Mutations in a minibinder directed at a Leptolinea GntR-type domain

The surface covered by the binder was a largely helical face of an HTH gntR-type domain-containing protein from Leptolinea. It comprised a patch of aliphatic side chains, bordered by glutamines and acidic residues and by a loop bearing a tyrosine and a proline. All structures and changes in binding described here were computed, and none was confirmed by measurement.

Target sequence: MVDFRSEEPIYVQIARQIEELVAEGYLVVGDQLPTVREMAAELSINFNTVARAYRLLDESRIISTQRGRGTYIWEKPSEEAGEALKEATLENLLQKMIKEIESRGYSYQEIMKVLQRLQNEKGLEKEDKQETK

Starting binder, 92 residues: SRERRERLLRRFDRLVRKARRAAGDPPPMKRSLVILRIAFELLIRAFEDDPEAQEEFYRRIERAERRARNPALKRAFRRFLRLFDRRFRRRQ

Structure prediction before any mutation:
């Protein structure tokens, strides 16, 4: 079983923490964020990792980046923004799992076939059988 | 590794000092708090399977909270302590 939080990509963690700061009221619309370069330097993490986090937040409309104006809080988080972060986390985990499975000799098509079967099994599954255990 | 743990904790301490120096000047302080929040989360992840590092990290946050004179900064460290407790106390 994969621990969802321990497998979460660093860029998603960065984006989530900024989103939470906005949701909590620490950051309000119009507040300036550190630049990507500044954040990466201060935390000693890869520039592209921070850039990806900021891109995710921009796509979710939580921040806006404008040349000459920097990066600032644009909108408060919405249910749609929370779902975007959740979806990005899931996509990254699946990509890692698929690559690992392919490295063991399975094709993408074989993976999809098994996933379809598991989906069908989950749709038919019922949990009202506790006493049969 | 132990060397990595010590390096990460020293970086956290430097970030705490930067936030304290910026206290009372809202735009720099807010940027420092964003960086501190991210640093906190990264360390929580880095120390997930290292109880000794967890204990050392917690004590540094406690010290930072007690030494903070700016109310917003003090609230930020109190939140870090609550998030730390939530992340690691669920194992009981």
């Amino acid at each position: 079983m994969v621990d969802f939080r321990s497998e979460e990509p660093i860029y998603v963690q960065i984006a989530r923490q900024i989103e939470e700061l906005v949701a909590e009221g620490y950051l309000v619309v119009g507040d300036q964020l550190p630049t990507v370069r500044e954040m990466a330097a201060e935390l000693s993490i890869n520039f592209n990792t921070v850039a990806r986090a900021y891109r995710l937040l921009d796509e979710s409309r939580i921040i806006s980046t404008q040349r000459g104006r920097g990066t600032y809080i644009w909108e408060k988080p919405s249910e749609e923004a929370g779902e975007a972060l959740k979806e990005a986390t899931l996509e990254n985990l699946l990509q890692k799992m698929i690559k690992e499975i392919e490295s063991r000799g399975y094709s993408y098509q074989e993976i999809m076939k098994v996933l379809q079967r598991l989906q069908n099994e989950k749709g038919l599954e019922k949990e009202d059988k506790q006493e049969t255990k | 590794s132990r060397e990595r743990r010590e390096r990460l904790l020293r970086r956290f301490d430097r970030l705490v000092r930067k936030a304290r120096r910026a206290a009372g000047d809202p735009p720099p302080m807010k940027r420092s708090l964003v960086i501190l929040r991210i640093a906190f989360e990264l360390l929580i992840r880095a120390f997930e399977d290292d109880p000794e590092a967890q204990e050392e990290f917690y004590r540094r946050i406690e010290r930072a909270e007690r030494r903070a004179r700016n109310p917003a900064l003090k609230r930020a460290f109190r939140r870090f302590l609550r998030l730390f407790d939530r992340r690691f106390r669920r194992r009981q």

The binder laid its second helix across this face, with the first and fourth helices at the margins. Each round mutated the parent, meaning the best binder so far. Mutations always came in groups, so their individual effects could only be inferred.

1. Lys30 to Arg and Arg31 to Gln altered the second helix, where the lysine had formed a salt bridge with target Asp31 and the arginine had rested on target Leu33 and Pro34. With both mutations, the complex was predicted to be less stable. Arg30 kept the bridge and reached target Tyr26 and Leu27, while Gln31 added a hydrogen bond to the target backbone. Binder Val34, however, left target Pro34, a loss that may have outweighed these gains.

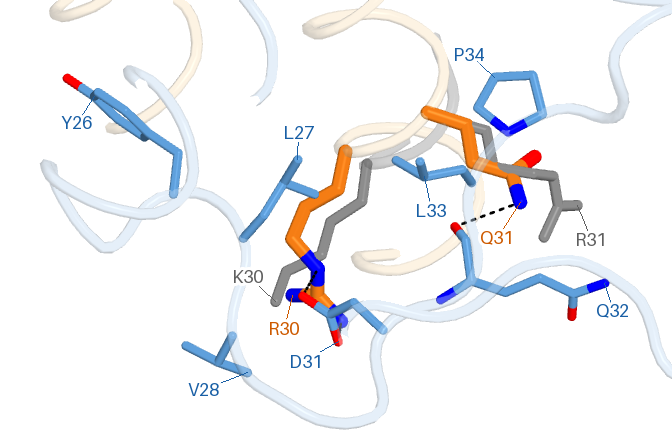
Lys30 to Arg and Arg31 to Gln near target Asp31, Leu33 and Pro34, with old side chains gray, new ones orange and target residues blue. Each close-up shows one of several predicted models, with close polar atoms joined by dashes; the description keeps to bonds found in a majority of the models.

2. Ile35 to Ser replaced a side chain packed against target Pro34, Glu42 and Leu43, and Arg45 to Glu one bonded to the backbone of target Glu8. The pair appeared to leave predicted affinity far lower. Ser35 made only a hydrogen bond to target Glu42, and Glu45 scarcely reached the target. A small polar group was probably a poor substitute for isoleucine over this nonpolar patch.

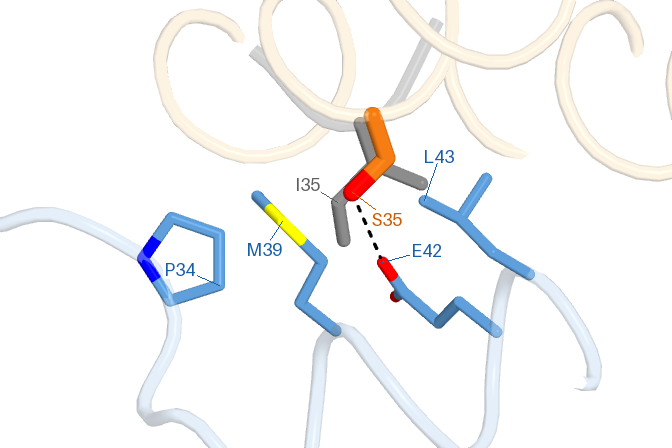
Ile35 to Ser beside target Pro34, Met39, Glu42 and Leu43.

3. Lys30 to Asn was combined with Glu41 to Pro. The lysine had paired with target Asp31, and the glutamate had lain against target Gln13 and Gln17. The modelled binder was much less potent than the parent. Asn30 traded the salt bridge for hydrogen bonds, and Pro41 only grazed target Gln13. Proline lacks a backbone amide hydrogen and may also have strained the main binding helix.

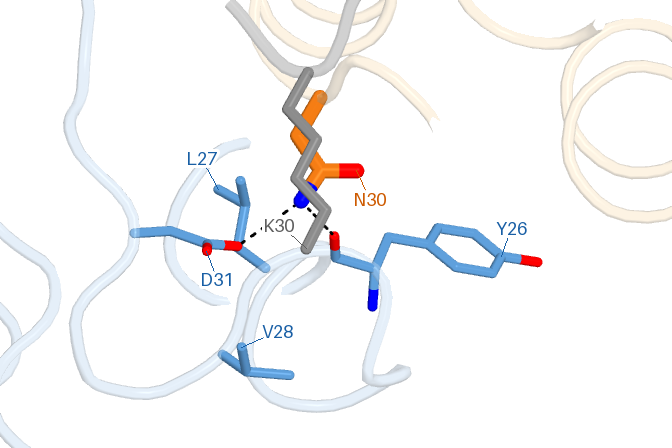
Lys30 to Asn beside target Tyr26, Leu27 and Asp31.

4. Leu15 to His changed a first-helix contact with target Glu42. It came with Arg37 to Lys, where the arginine had touched target Gln17 and Leu21 and bridged to both Glu20 and Glu24. The computed stability of the complex fell. His15 gained a hydrogen bond to the target backbone, but Lys37 lost the bridge to Glu24. Packing on target Leu33 and Pro34 also thinned, which may have contributed.

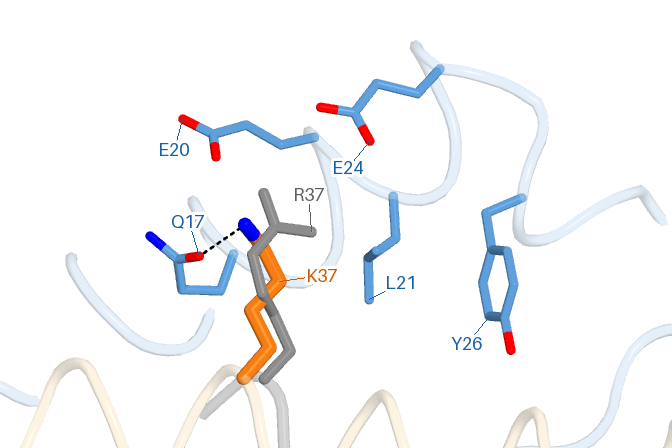
Arg37 to Lys among target Gln17, Glu20, Leu21 and Glu24.

5. Leu15 to Arg revisited the contact with target Glu42, while Glu48 to Asp shortened a loop residue lying near the like charge of target Asp3. Predicted affinity dropped sharply. Arg15 formed a salt bridge with Glu42 and Asp48 had no steady contact, both seemingly favorable changes. Packing on target Leu33, Pro34 and Leu43 was lost elsewhere, although the contacts did not fully explain so large a fall.

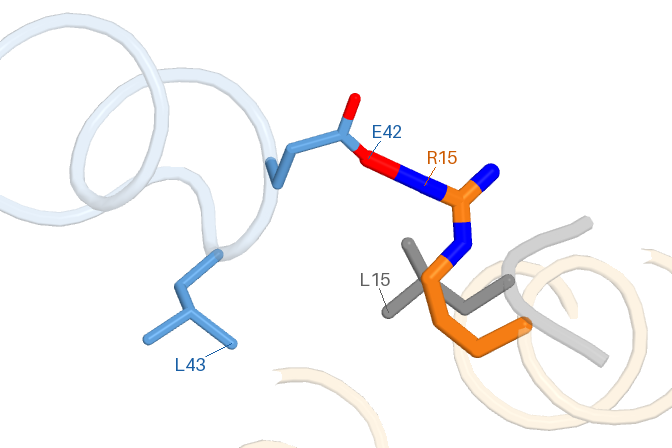
Leu15 to Arg beside target Glu42 and Leu43.

6. Arg31 to Met and Ala39 to Gly affected one residue resting on target Leu33 and Pro34 and another just brushing target Leu43. Together they were expected to make the binder less potent. Met31 preserved the arginine's packing and Gly39 remained marginal, but binder Lys30 and Val34 each lost a packing contact. Glycine's flexibility may have loosened the helix. The starting design remained the parent.

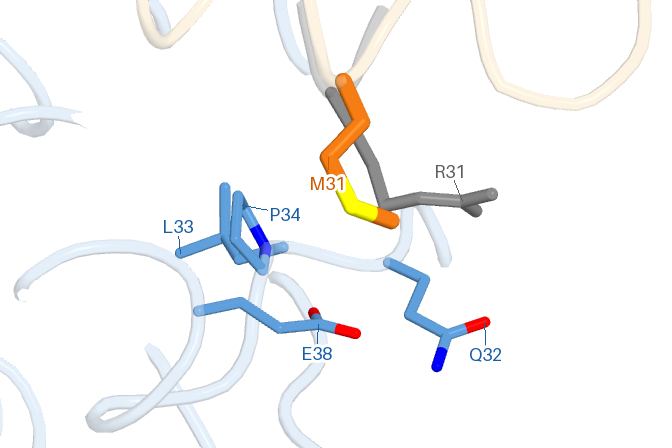
Arg31 to Met beside target Gln32, Leu33 and Pro34.

7. Arg37 to Tyr removed the side chain that bridged target Glu20 and Glu24 and touched Gln17 and Leu21. Leu43 to Ile changed a binder residue with no steady target contact. The resulting complex was predicted to be more stable, and this design became the parent. Tyr37 packed on target Leu21 and Tyr26, Ile43 stayed out of contact, and binder Arg45 gained a salt bridge with target Glu8. An aromatic ring plausibly covered the leucine well enough to repay the lost charge pairs.

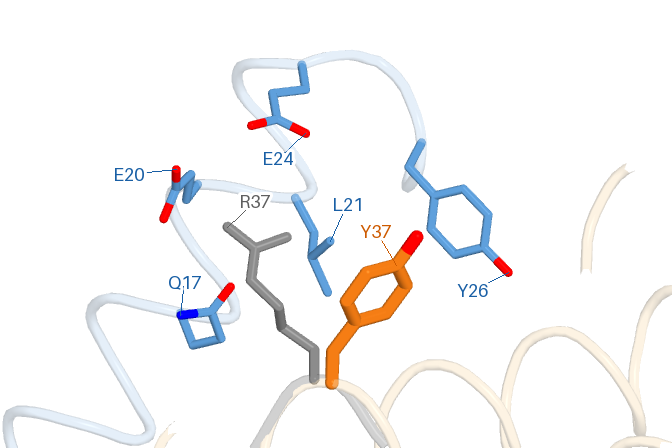
Arg37 to Tyr among target Glu20, Leu21, Glu24 and Tyr26.

8. Arg31 to Leu was paired with Glu41 to Asp. In the new parent, the arginine lay along target Gln32, Leu33 and Pro34, and the glutamate formed a salt bridge with target Arg16. The mutations seemed to lower modelled affinity. Leu31 retained the same partners, whereas Asp41 lost the bridge and hardly met the target, suggesting that it was too short.

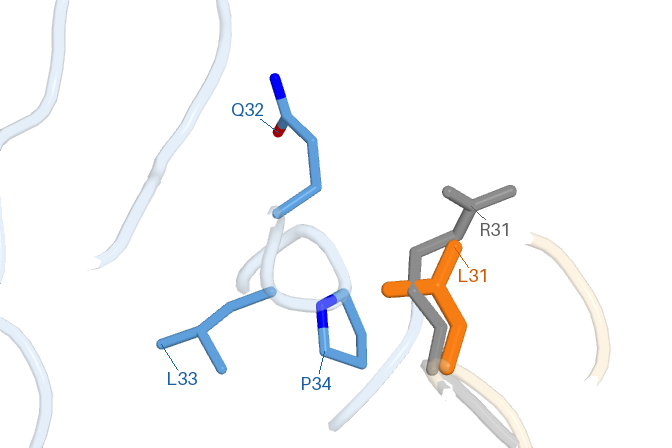
Arg31 to Leu beside target Gln32, Leu33 and Pro34.

9. Tyr37 to Asp, Ile38 to Trp and Leu42 to Phe recast the middle of the second helix. On the target, the tyrosine had covered Leu21 and Tyr26, the isoleucine Ile14, Gln17, Met39 and Leu43, and the leucine Gln13 and Ile45. Computed binding was far weaker. Asp37 bonded to target Gln17, Trp38 reached as deep as target Val50, Ala53 and Tyr54, and Phe42 also gained partners, yet the binder's contacts with target Tyr26 were lost. The larger rings may have wedged the helix out of register.

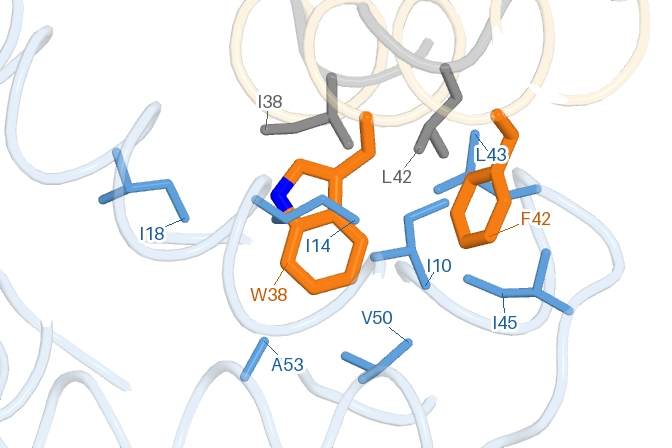
Ile38 to Trp and Leu42 to Phe among target Ile10, Ile14, Leu43, Ile45 and Val50.

10. Ile35 to Ala truncated a side chain touching target Pro34, Glu38, Glu42 and Leu43, and Asp49 to Gln altered a loop residue on the fringe of target Arg5. The predicted complex was much less stable. Ala35 only skimmed target Met39 and Leu43, and Gln49 made no lasting contact. As with serine, the likely cost was a poorly filled hydrophobic site.

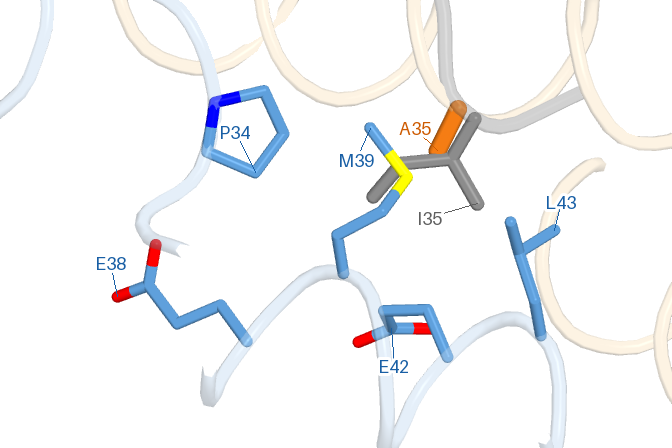
Ile35 to Ala beside target Pro34, Met39, Glu42 and Leu43.

11. Ile35 to Leu changed the same packing residue, alongside Ala39 to Gln at the edge of target Leu43 and Ala76 to Leu, a fourth-helix position without steady contact. Predicted affinity rose, and the design was carried forward as the parent. Leu35 packed on target Pro34, Met39, Glu42 and Leu43, Gln39 stayed peripheral, and Leu76 reached target Tyr26. Binder Val34 also settled against target Ile18 and Leu21. Broader nonpolar burial was the likely benefit, though no single mutation could be credited.

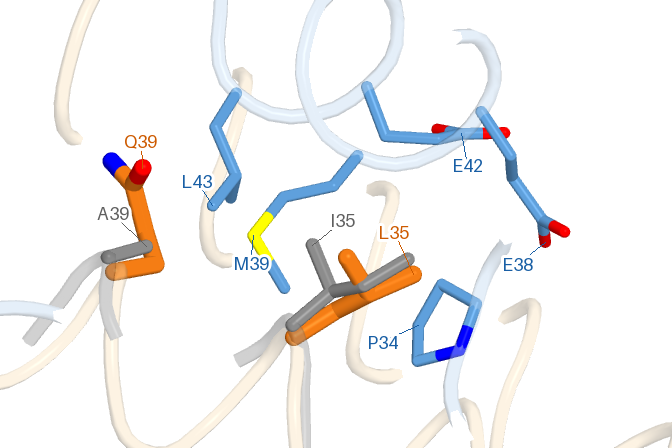
Ile35 to Leu and Ala39 to Gln beside target Pro34, Met39, Glu42 and Leu43.

12. Lys18 to Gln, Arg31 to Ala and Tyr37 to Arg were introduced together. The lysine had paired with target Glu42, the arginine had covered target Leu33 and Pro34, and the tyrosine now lay on target Gln17 and Leu21 with a hydrogen bond to Glu20. The binder was modelled as less potent. Gln18 lost the salt bridge and Ala31 kept only Pro34. Arg37 bridged to Glu20, apparently without offsetting those losses.

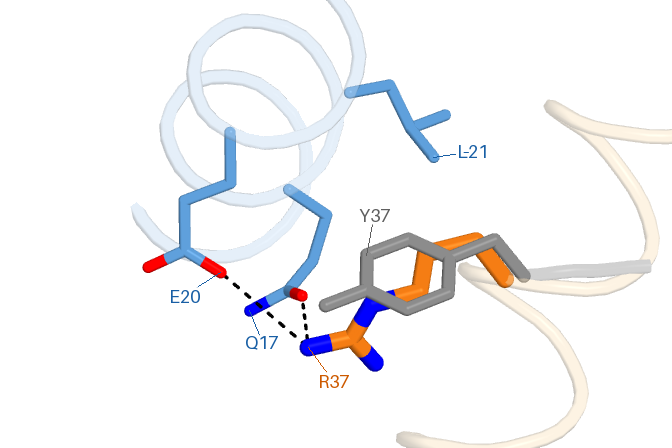
Tyr37 to Arg beside target Gln17, Glu20 and Leu21.

13. Pro27 to Gly changed a second-helix residue with no steady contact, and Glu41 to Phe one that rested on target Gln17 near the like charge of Glu20. The complex was expected to lose stability. Gly27 stayed out of contact and Phe41 kept Gln17 without the repulsion, but binder Val34 and Ile38 slipped from target Ile18 and Met39, respectively. Either the bulky ring or a more flexible backbone could have disturbed this packing.

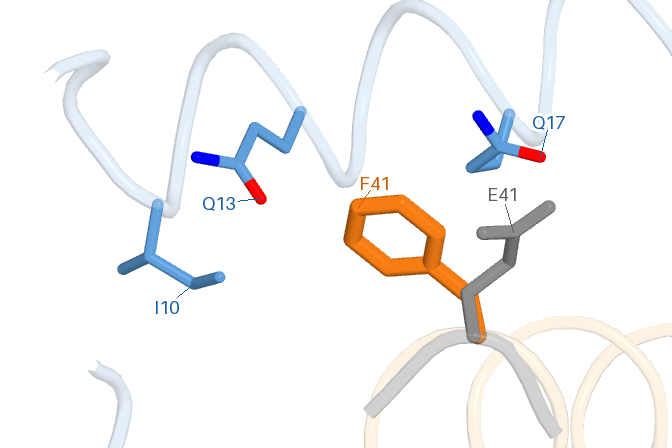
Glu41 to Phe near target Ile10, Gln13 and Gln17.

14. Arg45 to Asp replaced a residue hydrogen-bonded to target Ser6 and Gln13, while Arg67 to Leu and Arg91 to Asp lay outside the interface. Predicted affinity stayed about where it was, and the parent was retained. Asp45 made only glancing contact with Gln13, and the other two made none. The arginine's bonds thus seemed dispensable, which pointed to Ser35 as the larger problem in round 2.

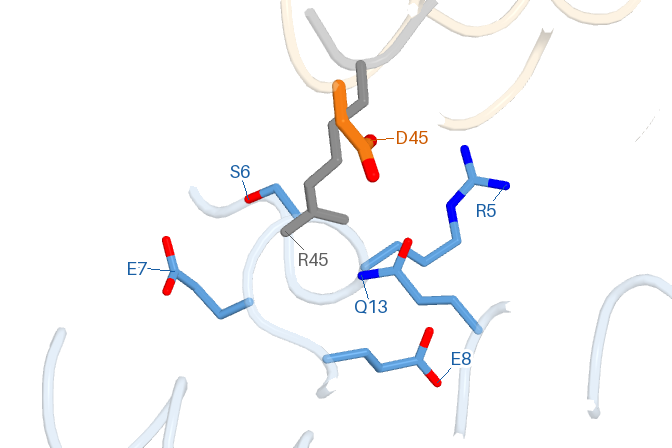
Arg45 to Asp near target Ser6, Glu8 and Gln13.

15. Arg11 to Phe and Arg14 to Lys altered first-helix residues that had packed on target Leu43 and bonded to the backbone of target Glu42, respectively. Tyr37 to Lys replaced the ring over target Gln17 and Leu21. The computed binder was far less potent. Phe11 moved to target Ser44 and Lys14 disengaged, while Lys37 kept the tyrosine's partners and bridged to Glu20. The first helix had probably lost much of its hold.

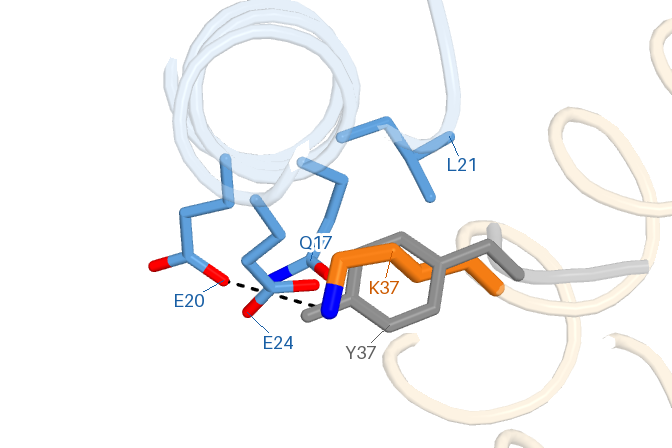
Tyr37 to Lys among target Gln17, Glu20, Leu21 and Glu24.

16. Arg31 to Met, at the contact with target Leu33 and Pro34, accompanied Leu35 to Phe, in the site lined by target Pro34, Met39, Glu42 and Leu43. The complex was predicted to be less stable. Met31 lost Leu33, and although Phe35 kept all the leucine's partners, binder Lys30 and Arg79 lost contact with target Tyr26. The ring may have been too bulky for the helix to seat as before.

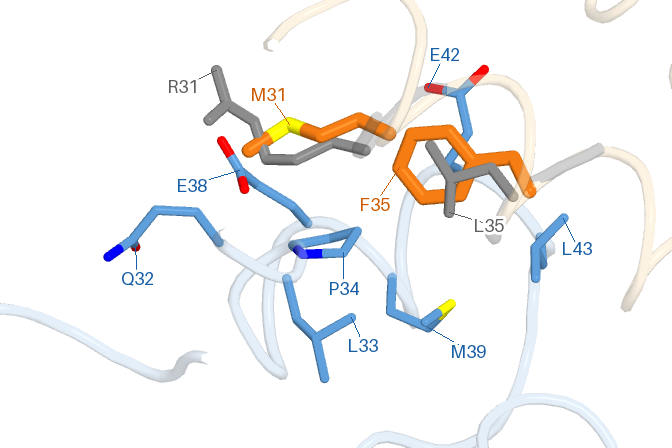
Leu35 to Phe and Arg31 to Met near target Leu33, Pro34, Met39 and Leu43.

17. Leu15 to Val, Tyr37 to Asp and Leu76 to Phe changed, in turn, a faint contact with target Glu42 and Leu43, the ring on target Gln17 and Leu21, and the contact with target Tyr26. Modelled affinity was essentially unchanged, so the parent stood. Val15 remained marginal, Asp37 bonded to Gln17 and still touched Leu21, and Phe76 covered both Leu21 and Tyr26. Phe76 may have compensated for the missing tyrosine, and aspartate alone seemed unlikely to explain round 9.

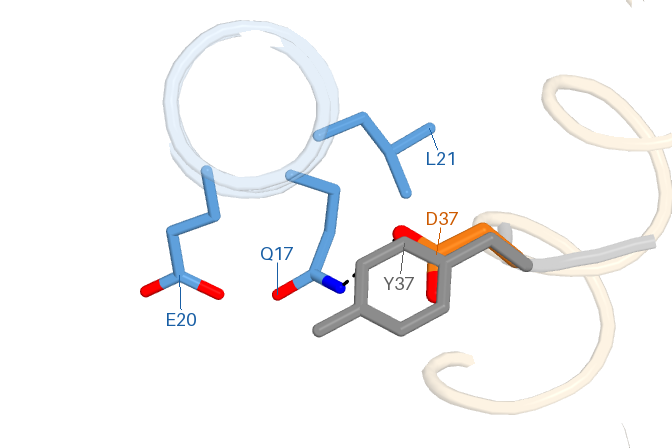
Tyr37 to Asp beside target Gln17, Glu20 and Leu21.

The best design overall was that of round 11, which carried Leu35, Tyr37, Gln39, Ile43 and Leu76. It was predicted to bind far better than the starting design, and its interface was modelled with confidence.

Final binder: SRERRERLLRRFDRLVRKARRAAGDPPPMKRSLVLLYIQFELIIRAFEDDPEAQEEFYRRIERAERRARNPALKRLFRRFLRLFDRRFRRRQ

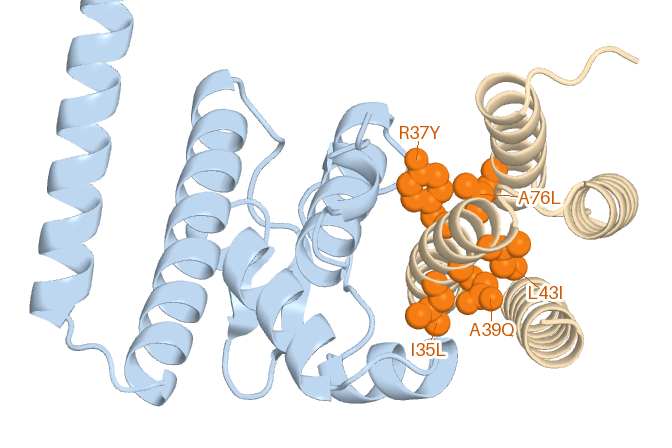
The whole final complex, with the target pale blue, the binder pale orange and side chains that differ from the start as orange spheres.

The predictions favored a core of medium-sized aliphatic side chains at binder positions 34, 35, 38 and 42, covering target Ile14, Ile18, Leu21, Pro34, Met39, Leu43 and Ile45. Leucine or isoleucine suited position 35. Beside this core, they favored nonpolar cover for target Leu21 and Tyr26, supplied by binder Tyr37 and Leu76, although Asp37 was tolerated in the company of Phe76 and Val15. At the rim, the preferred designs kept binder Lys30 against target Asp31, Arg31 along target Leu33 and Pro34, and Arg11, Arg14 and Lys18 around target Glu42 and Leu43. Binder Glu41 was never replaced in an improved design, whereas Arg45 appeared expendable.

The predictions disfavored designs with a small residue at position 35, aromatic bulk at 35 or at 38 and 42 together, or a new proline or glycine in the second helix. Added salt bridges and hydrogen bonds did not make up for lost packing in these models.